The surface that this nanobody covered, on a DUF5678 domain-containing protein from Chloroflexota, had two main parts: a helical stretch rich in aromatic side chains, and an exposed strand that mixed greasy residues with acidic ones. Every effect on binding described here, like every structure, came from a prediction model and not from a laboratory test.

The target's sequence was: MEKQVTLTVPDKLYKRAQRIAKMRRQNVADILLDAIVLDEEENRDAKQTAVDREEAAWLRLHPWLWEHYPGQYVAIYGGELIDHDNDQITLYERIRKRYPNEFVWIAQVKAAPLEEYVIRSPRLVEDF

The starting nanobody's sequence was: EVQLVESGGGLVQAGGSLRLSCVASGITSNVKPNAWYRQPPGNERDWVATILPLSEDYADSVKGRFTVSRDNAKNTLYLQMNSLEPEDTATYYCWDIQRQIWGQGTLVTVSS

Computed backbone of the complex, before any changes:
Amino acid sequence: MEKQVTLTVPDKLYKRAQRIAKMRRQNVADILLDAIVLDEEENRDAKQTAVDREEAAWLRLHPWLWEHYPGQYVAIYGGELIDHDNDQITLYERIRKRYPNEFVWIAQVKAAPLEEYVIRSPRLVEDF
Amino acid sequence: EVQLVESGGGLVQAGGSLRLSCVASGITSNVKPNAWYRQPPGNERDWVATILPLSEDYADSVKGRFTVSRDNAKNTLYLQMNSLEPEDTATYYCWDIQRQIWGQGTLVTVSS
């Protein structure tokens, strides 16, 4: 049996939901319900969601990191650069002390952010 | 319409000190200035200092003379500049590394 609930929403939230509803050809109520369902899924997968957030931040920040900290190790948490060090172990120790129960993205700043994604093109294959 | 606004620039004699401030204005609370750059007249913008939650970094030319700091409660970035030299003359900009938002700039002139 469905329950009926009446909500008062802030104008900014309503207008955002209205724009999304127009794009998806849905009504505003469906957009708001979908947001609740997505939030429940994110809570179950919070660790994986954190990994995805930090990876996105790493990729966005990488050009700046390459310019300022080439070859160093960096730590990203909450989508933000929080620390760096030339020594990976020293960085890990600071991060574990400050963020003992959190996922923190730690990676070495190399010329390419994702080395395992070397894509072969017809020109590159011919050059090999 | 988020803005980073620097203040504290001005004219100072060599050997003097200045303290620059940078505040975020606007609706969003996620903007956090964390770096200083400077642009000397007729030159490119150069990095000066960065402050992160667990580290601080300085360009070699300012180490020991400049100190970056943050007041997280006020969301304000500071640059304390001591022992100023004529070569420190520049427009100083604050920067949010993560959101890639520049401040408006404040002019510092160091006379001999």

Numbering ran sequentially along each chain, without an antibody scheme. The binder's CDR2 loop lay along target residues Leu81 to His84, while its framework met the target's Trp64 and His68. CDR1 and CDR3 both reached the target's Glu80. Each round made substitutions in the baseline, the best binder up to that point.

## Round 1: position 53

With methionine in place of Pro53, the variant was, by the model's reckoning, a far weaker binder than the baseline. This CDR2 proline had rested against the target's Ile82, and without it no reliable complex emerged. A long, flexible side chain may have fitted poorly where a compact ring had been.

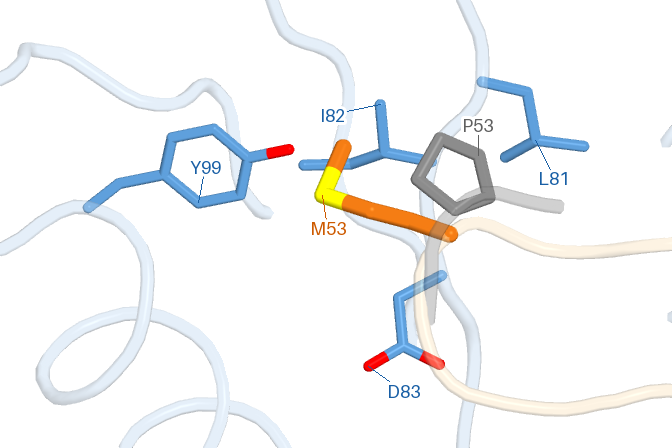
Methionine in place of Pro53, overlaid on the baseline pose near target Leu81, Ile82 and Asp83, with the old side chain gray, the new one orange and target residues blue. Each close-up shows one of several predicted models, with close polar atoms joined by dashes; the text follows the consensus of the predictions, so the two can differ.

## Round 2: positions 52, 57, 97 and 98

When threonine went in place of Leu52, glutamate of Asp57, valine of Ile97 and tyrosine of Gln98, predicted recognition deteriorated sharply. The model could not place the binder with confidence. Leu52 had covered the target's strand, Ile97 had met its Trp64, and Asp57 and Gln98 had supplied hydrogen bonds, so the blame could not be assigned.

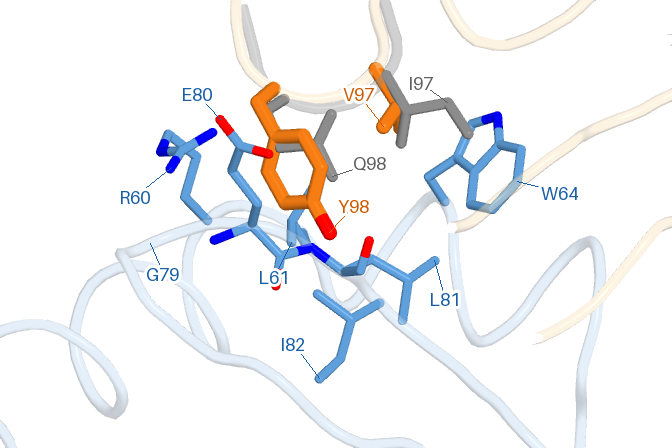
Tyrosine in place of Gln98 and valine of Ile97, overlaid near target Arg60, Trp64 and Glu80.

## Round 3: positions 50, 54, 57 and 98

With isoleucine in place of Thr50, serine of Leu54, glutamate of Asp57 and glutamate of Gln98, the variant was predicted to bind much worse. Its pose was uncertain. Serine offered little to replace Leu54's packing on the target's Asp83 and Arg98, and glutamate at 98 may have been repelled by the target's Glu80.

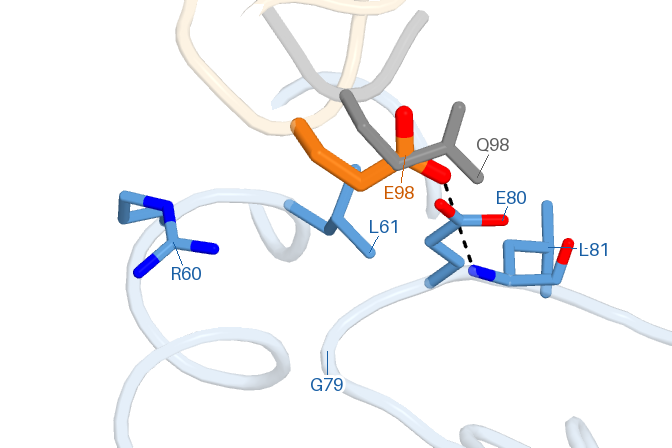
Glutamate in place of Gln98, near target Arg60, Leu61 and Glu80.

## Round 4: positions 27, 52, 53 and 54

Leucine in place of Ile27, phenylalanine of Leu52, glycine of Pro53 and isoleucine of Leu54 were together highly detrimental to modelled binding. No dependable pose remained. Ile27 had made no lasting contact, but the others all touched the target's Ile82, so reshaping that CDR2 segment was the likelier cause.

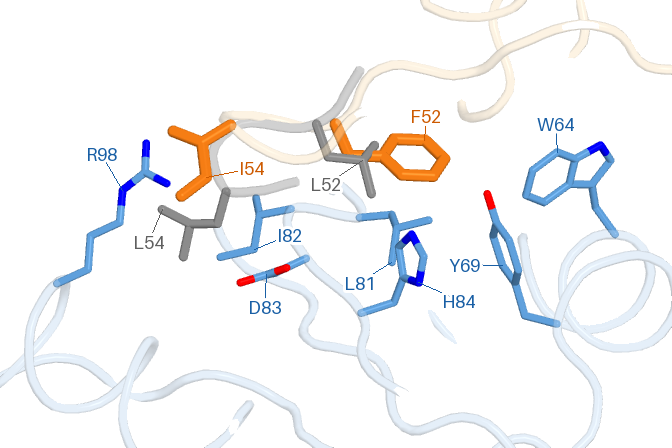
Phenylalanine in place of Leu52 and isoleucine of Leu54, near target Leu81, Ile82 and Asp83.

## Round 5: positions 54, 55 and 57

Next came valine in place of Leu54, glycine of Ser55 and valine of Asp57, which greatly worsened predicted binding. The docking became unreliable. Ser55 had only grazed the target's strand, whereas Asp57 had hydrogen-bonded to the target's Tyr69 and His84, something valine's side chain could not do.

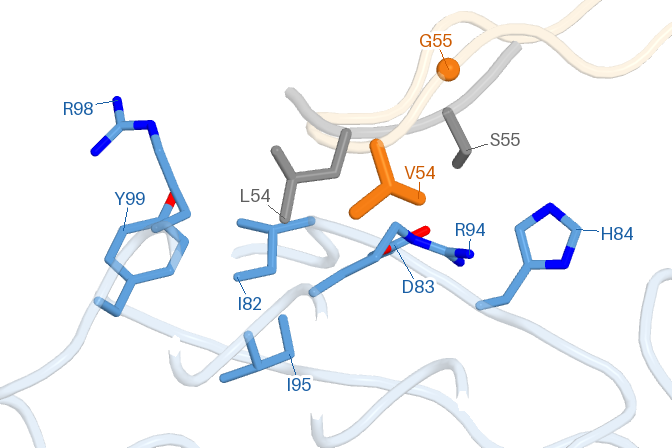
Valine in place of Leu54 and glycine of Ser55, overlaid near target Ile82, Asp83 and Arg98.

## Round 6: position 57

With methionine in place of Asp57, the model judged the variant a far weaker binder. This single substitution was enough to unsettle the pose. The short carboxylate had engaged the target's Tyr69 and His84, and a largely nonpolar chain probably left both without a suitable partner.

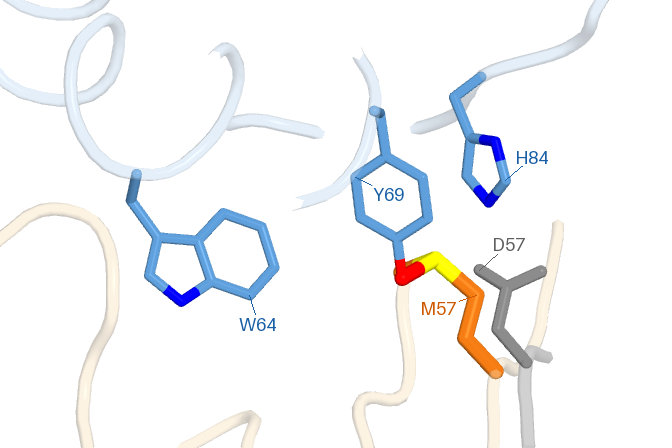
Methionine in place of Asp57, near target Trp64, Tyr69 and His84.

## Round 7: positions 53, 57, 97 and 98

Once valine stood in place of Pro53, isoleucine of Asp57, phenylalanine of Ile97 and tryptophan of Gln98, computed recognition fell steeply. No convincing complex formed. The binder again lost its carboxylate at 57, and the new CDR3 rings may have crowded the space by the target's Leu61 and Trp64.

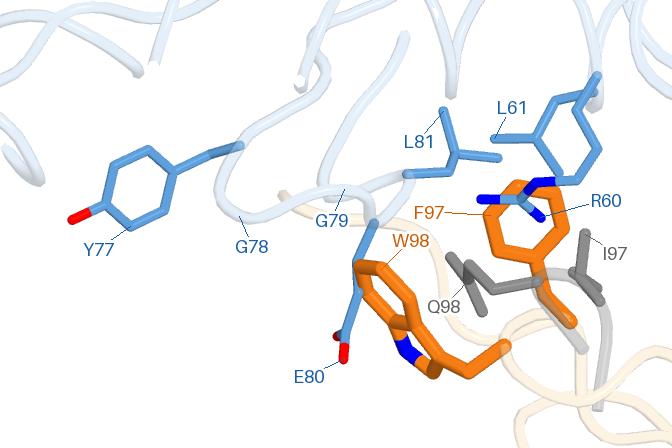
Tryptophan in place of Gln98 and phenylalanine of Ile97, overlaid near target Arg60, Leu61 and Glu80.

## Round 8: position 53

With leucine in place of Pro53, the variant bound far worse, according to the prediction. As with methionine, the model found no trustworthy pose. Greasiness alone evidently did not suit the spot against the target's Ile82, perhaps because room was limited.

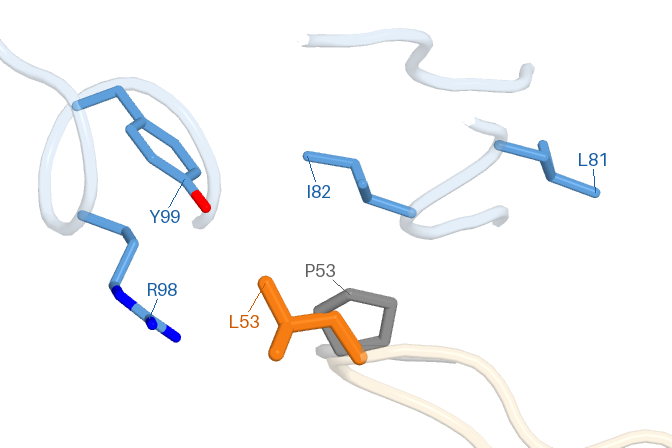
Leucine in place of Pro53, near target Leu81, Ile82 and Tyr99.

## Round 9: positions 27, 53 and 57

For predicted binding, alanine in place of Ile27, lysine of Pro53 and tryptophan of Asp57 were severely detrimental. The binder's placement was left in doubt. A long chain by the target's Ile82 and a lost carboxylate by its Tyr69 and His84 each echoed an earlier costly single substitution.

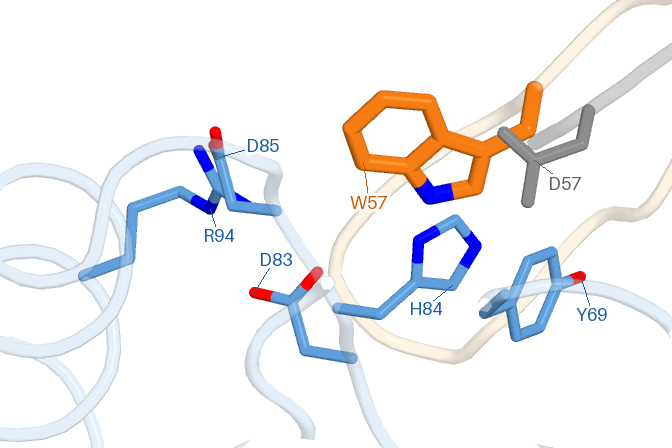
Tryptophan in place of Asp57, near target Tyr69, Asp83 and His84.

## Round 10: position 55

Then came histidine in place of Ser55, which left predicted binding about where it was. Where serine had merely brushed the strand, histidine hydrogen-bonded to the target's Asp83 and lay against its His84. The binder's Gln98 also traded a backbone partner, target Leu81, for Gly79. The added contacts brought no net gain, and the starting design remained the baseline.

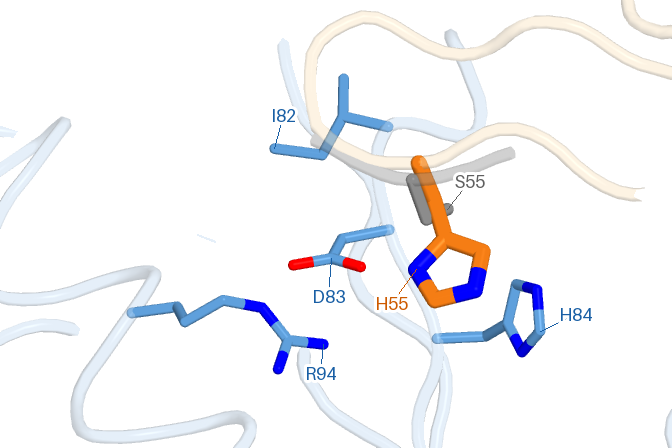
Histidine in place of Ser55, near target Ile82, Asp83 and His84.

## Round 11: position 54

With phenylalanine in place of Leu54, the variant was a weaker binder by the model's reckoning. It kept the backbone hydrogen bond to the target's Ile82 and the packing on Asp83 and Arg98, and added packing on the target's Ile82 and Tyr99. Those contacts did not explain the loss, and the substitution was dropped.

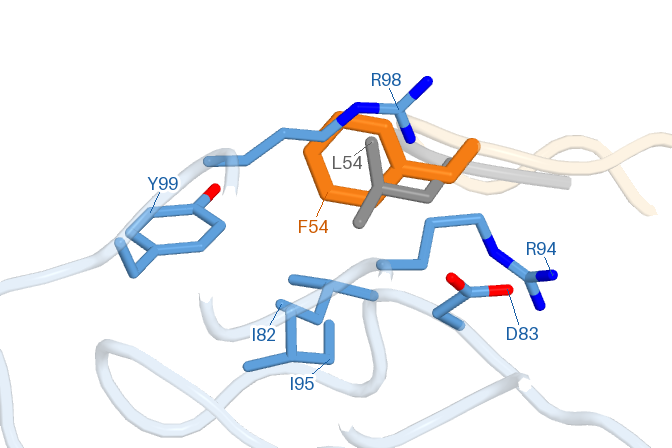
Phenylalanine in place of Leu54, near target Ile82, Arg98 and Tyr99.

## Round 12: position 29

When leucine went in place of Ser29, predicted recognition improved. Neither residue at this CDR1 position held a steady contact with the target, so the interface offered no explanation; an effect on loop shape was only a possibility. Leu29 joined the baseline.

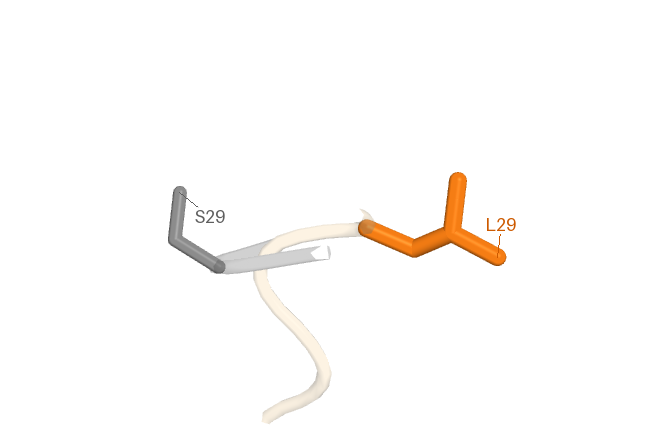
Leucine in place of Ser29, with the old binder overlaid on the new pose and no target residue close enough to draw.

## Round 13: positions 31, 34, 56 and 98

With threonine in place of Val31, leucine of Asn34, isoleucine of Glu56 and alanine of Gln98, the variant was predicted to bind far worse. Only position 98 among these touched the target. Alanine kept the backbone bond to target Arg60 and packing on Glu80, but lost Leu61 and Leu81, while the binder's Pro33 gained contact with Glu80. The three noncontacting substitutions could equally have been responsible.

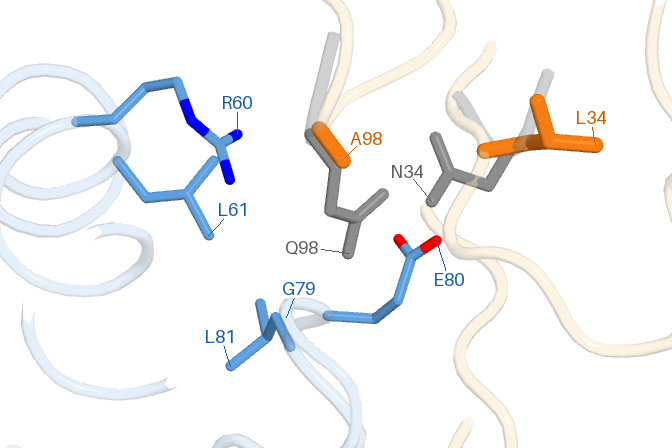
Alanine in place of Gln98 and leucine of Asn34, with target Arg60, Leu61 and Glu80.

## Round 14: positions 53, 55, 97 and 98

Alanine in place of each of Pro53, Ser55 and Gln98, with leucine in place of Ile97, was beneficial for modelled binding. Ala53 still sat against the target's Ile82, consistent with a site needing something compact, and Ala55 remained peripheral. Ile97 had reached only the target's Trp64, but leucine also met Leu61 and Leu81, the residues Ala98 gave up. That exchange may have helped, though no substitution was isolated. All four entered the baseline.

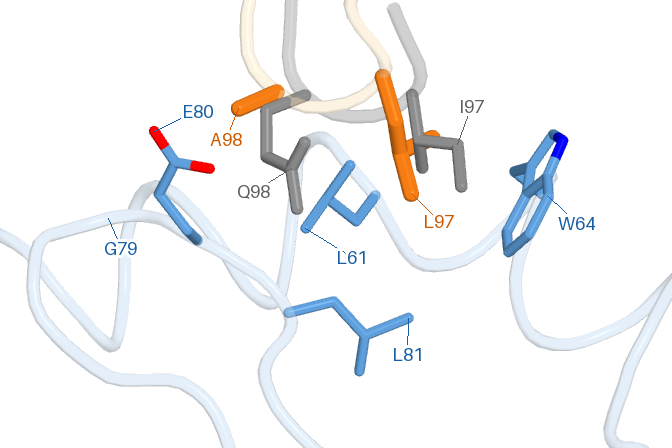
Alanine in place of Gln98 and leucine of Ile97, near target Leu61, Trp64 and Leu81.

## Round 15: positions 33, 34 and 56

There followed alanine in place of Pro33, leucine of Asn34 and isoleucine of Glu56, which sharply worsened computed binding. The pose became unreliable, although none of the original residues had steadily touched the target. Contacts therefore gave no explanation.

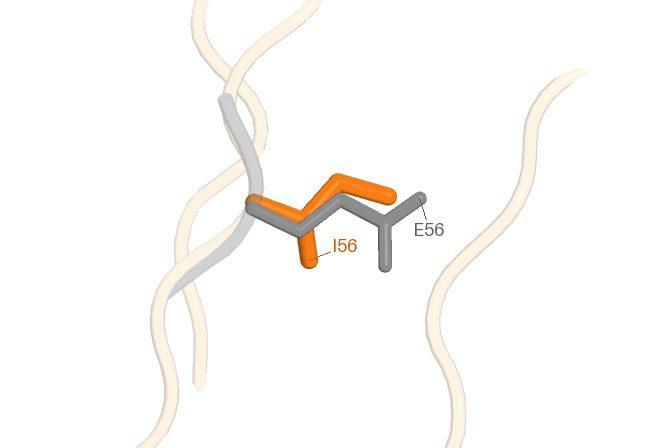
Isoleucine in place of Glu56, overlaid on the baseline pose, with no target residue close enough to draw.

## Round 16: positions 50, 54, 55 and 97

With arginine in place of Thr50, tyrosine of Leu54, proline of Ala55 and threonine of Leu97, the model rated the variant a much weaker binder. It gave no secure pose. Arginine brought bulk and charge beside the target's Trp64, tyrosine and proline may have distorted CDR2, and threonine poorly matched the greasy patch Leu97 had filled.

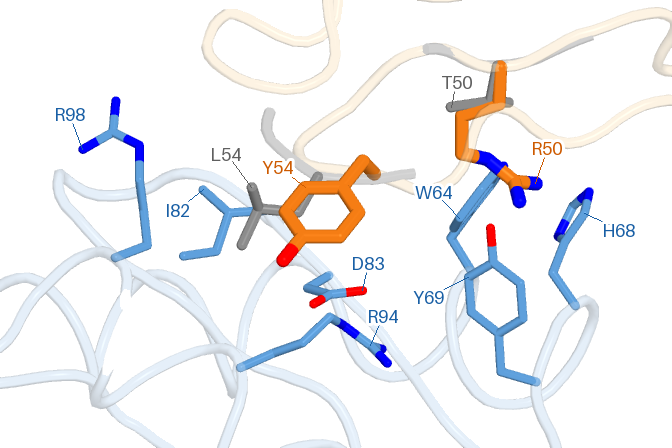
Tyrosine in place of Leu54 and arginine of Thr50, overlaid near target Trp64, Ile82 and Arg98.

## Round 17: positions 28, 56, 97 and 99

When serine went in place of Thr28, isoleucine of Glu56, isoleucine of Leu97 and leucine of Arg99, predicted recognition deteriorated greatly. The salt bridge from Arg99 to the target's Glu80 vanished, and position 97 retained only target Trp64. New hydrogen bonds to the target's His68 and Arg60 apparently did not compensate. Positions 28 and 56 made no steady contact, yet every variant carrying Ile56 had now fared badly.

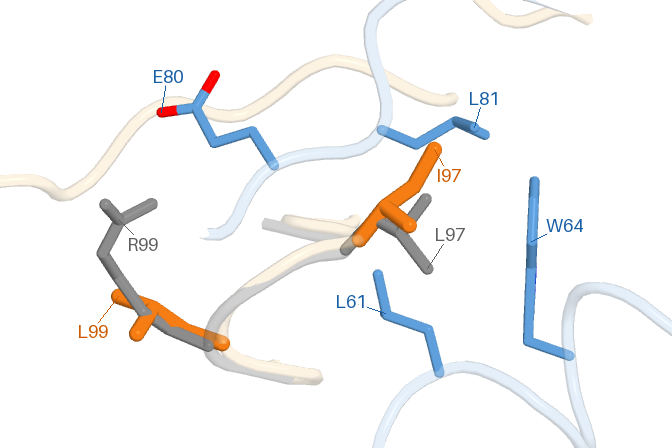
Isoleucine in place of Leu97 and leucine of Arg99, near target Trp64, Glu80 and Leu81.

## Round 18: positions 52, 54, 97 and 98

With asparagine in place of Leu52, isoleucine of Leu54, threonine of Leu97 and isoleucine of Ala98, the variant bound much worse in the prediction. The model could not settle on a complex. Leu52 and Leu97 had both packed against the target's Leu81, and making them polar plausibly undermined that hydrophobic contact.

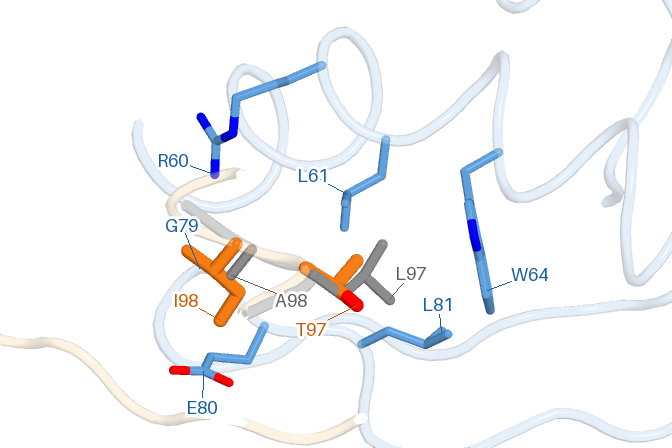
Threonine in place of Leu97 and isoleucine of Ala98, overlaid near target Leu61, Trp64 and Leu81.

## Round 19: positions 31, 33 and 34

For predicted binding, asparagine in place of Val31, alanine of Pro33 and leucine of Asn34 were beneficial. Ala33 made a backbone hydrogen bond to the target's Glu80 and packed on its Leu81; unlike proline, alanine had an amide hydrogen to offer. Asn31 only skimmed the target, and Leu34 made no steady contact. The binder's Lys32, Thr50 and Leu52 gained packing, while Leu97 and Ala98 lost some. Ala33 and Leu34 had also appeared in round 15, which cast further suspicion on Ile56 without proving it. All three substitutions were kept.

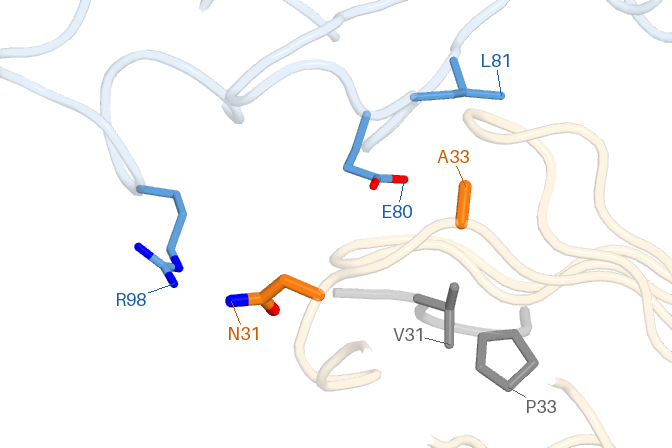
Alanine in place of Pro33 and asparagine of Val31 near target Glu80, Leu81 and Arg98, with the old binder overlaid on the new pose.

That variant was the best overall, with a confidently modelled interface and far better predicted binding than the start. It carried Leu29, Asn31, Ala33, Leu34, Ala53, Ala55, Leu97 and Ala98.

Its sequence was: EVQLVESGGGLVQAGGSLRLSCVASGITLNNKALAWYRQPPGNERDWVATILALAEDYADSVKGRFTVSRDNAKNTLYLQMNSLEPEDTATYYCWDLARQIWGQGTLVTVSS

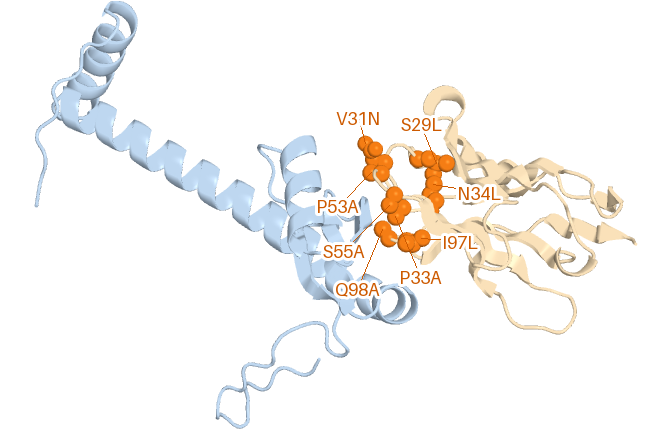
The final complex, with the target pale blue, the binder pale orange and side chains that differed from the start as orange spheres.

Along the target's strand, the predictions favored leucines at binder positions 52 and 54, the latter bonding backbone to backbone with target Ile82, and a compact alanine or proline between them. They favored Asp57 for the target's Tyr69 and His84, and Arg99 with the Ala33 backbone for its Glu80. Against the target's helix, the best design used framework Tyr37 and Trp47, along with Thr50, Trp95 and Leu97, to meet Trp64 and His68, while a small Ala98 sufficed for the backbone bond to target Arg60.

The predictions most clearly disfavored methionine or leucine at binder position 53, phenylalanine at 54 and methionine at 57. Polar residues at 52 or 97, bulky ones at 98, isoleucine at 56 and loss of Arg99 were also suspect, though seen only in combinations. Overall, the model favored a close fit with matched polar partners, and extra contacts alone did not ensure better predicted binding.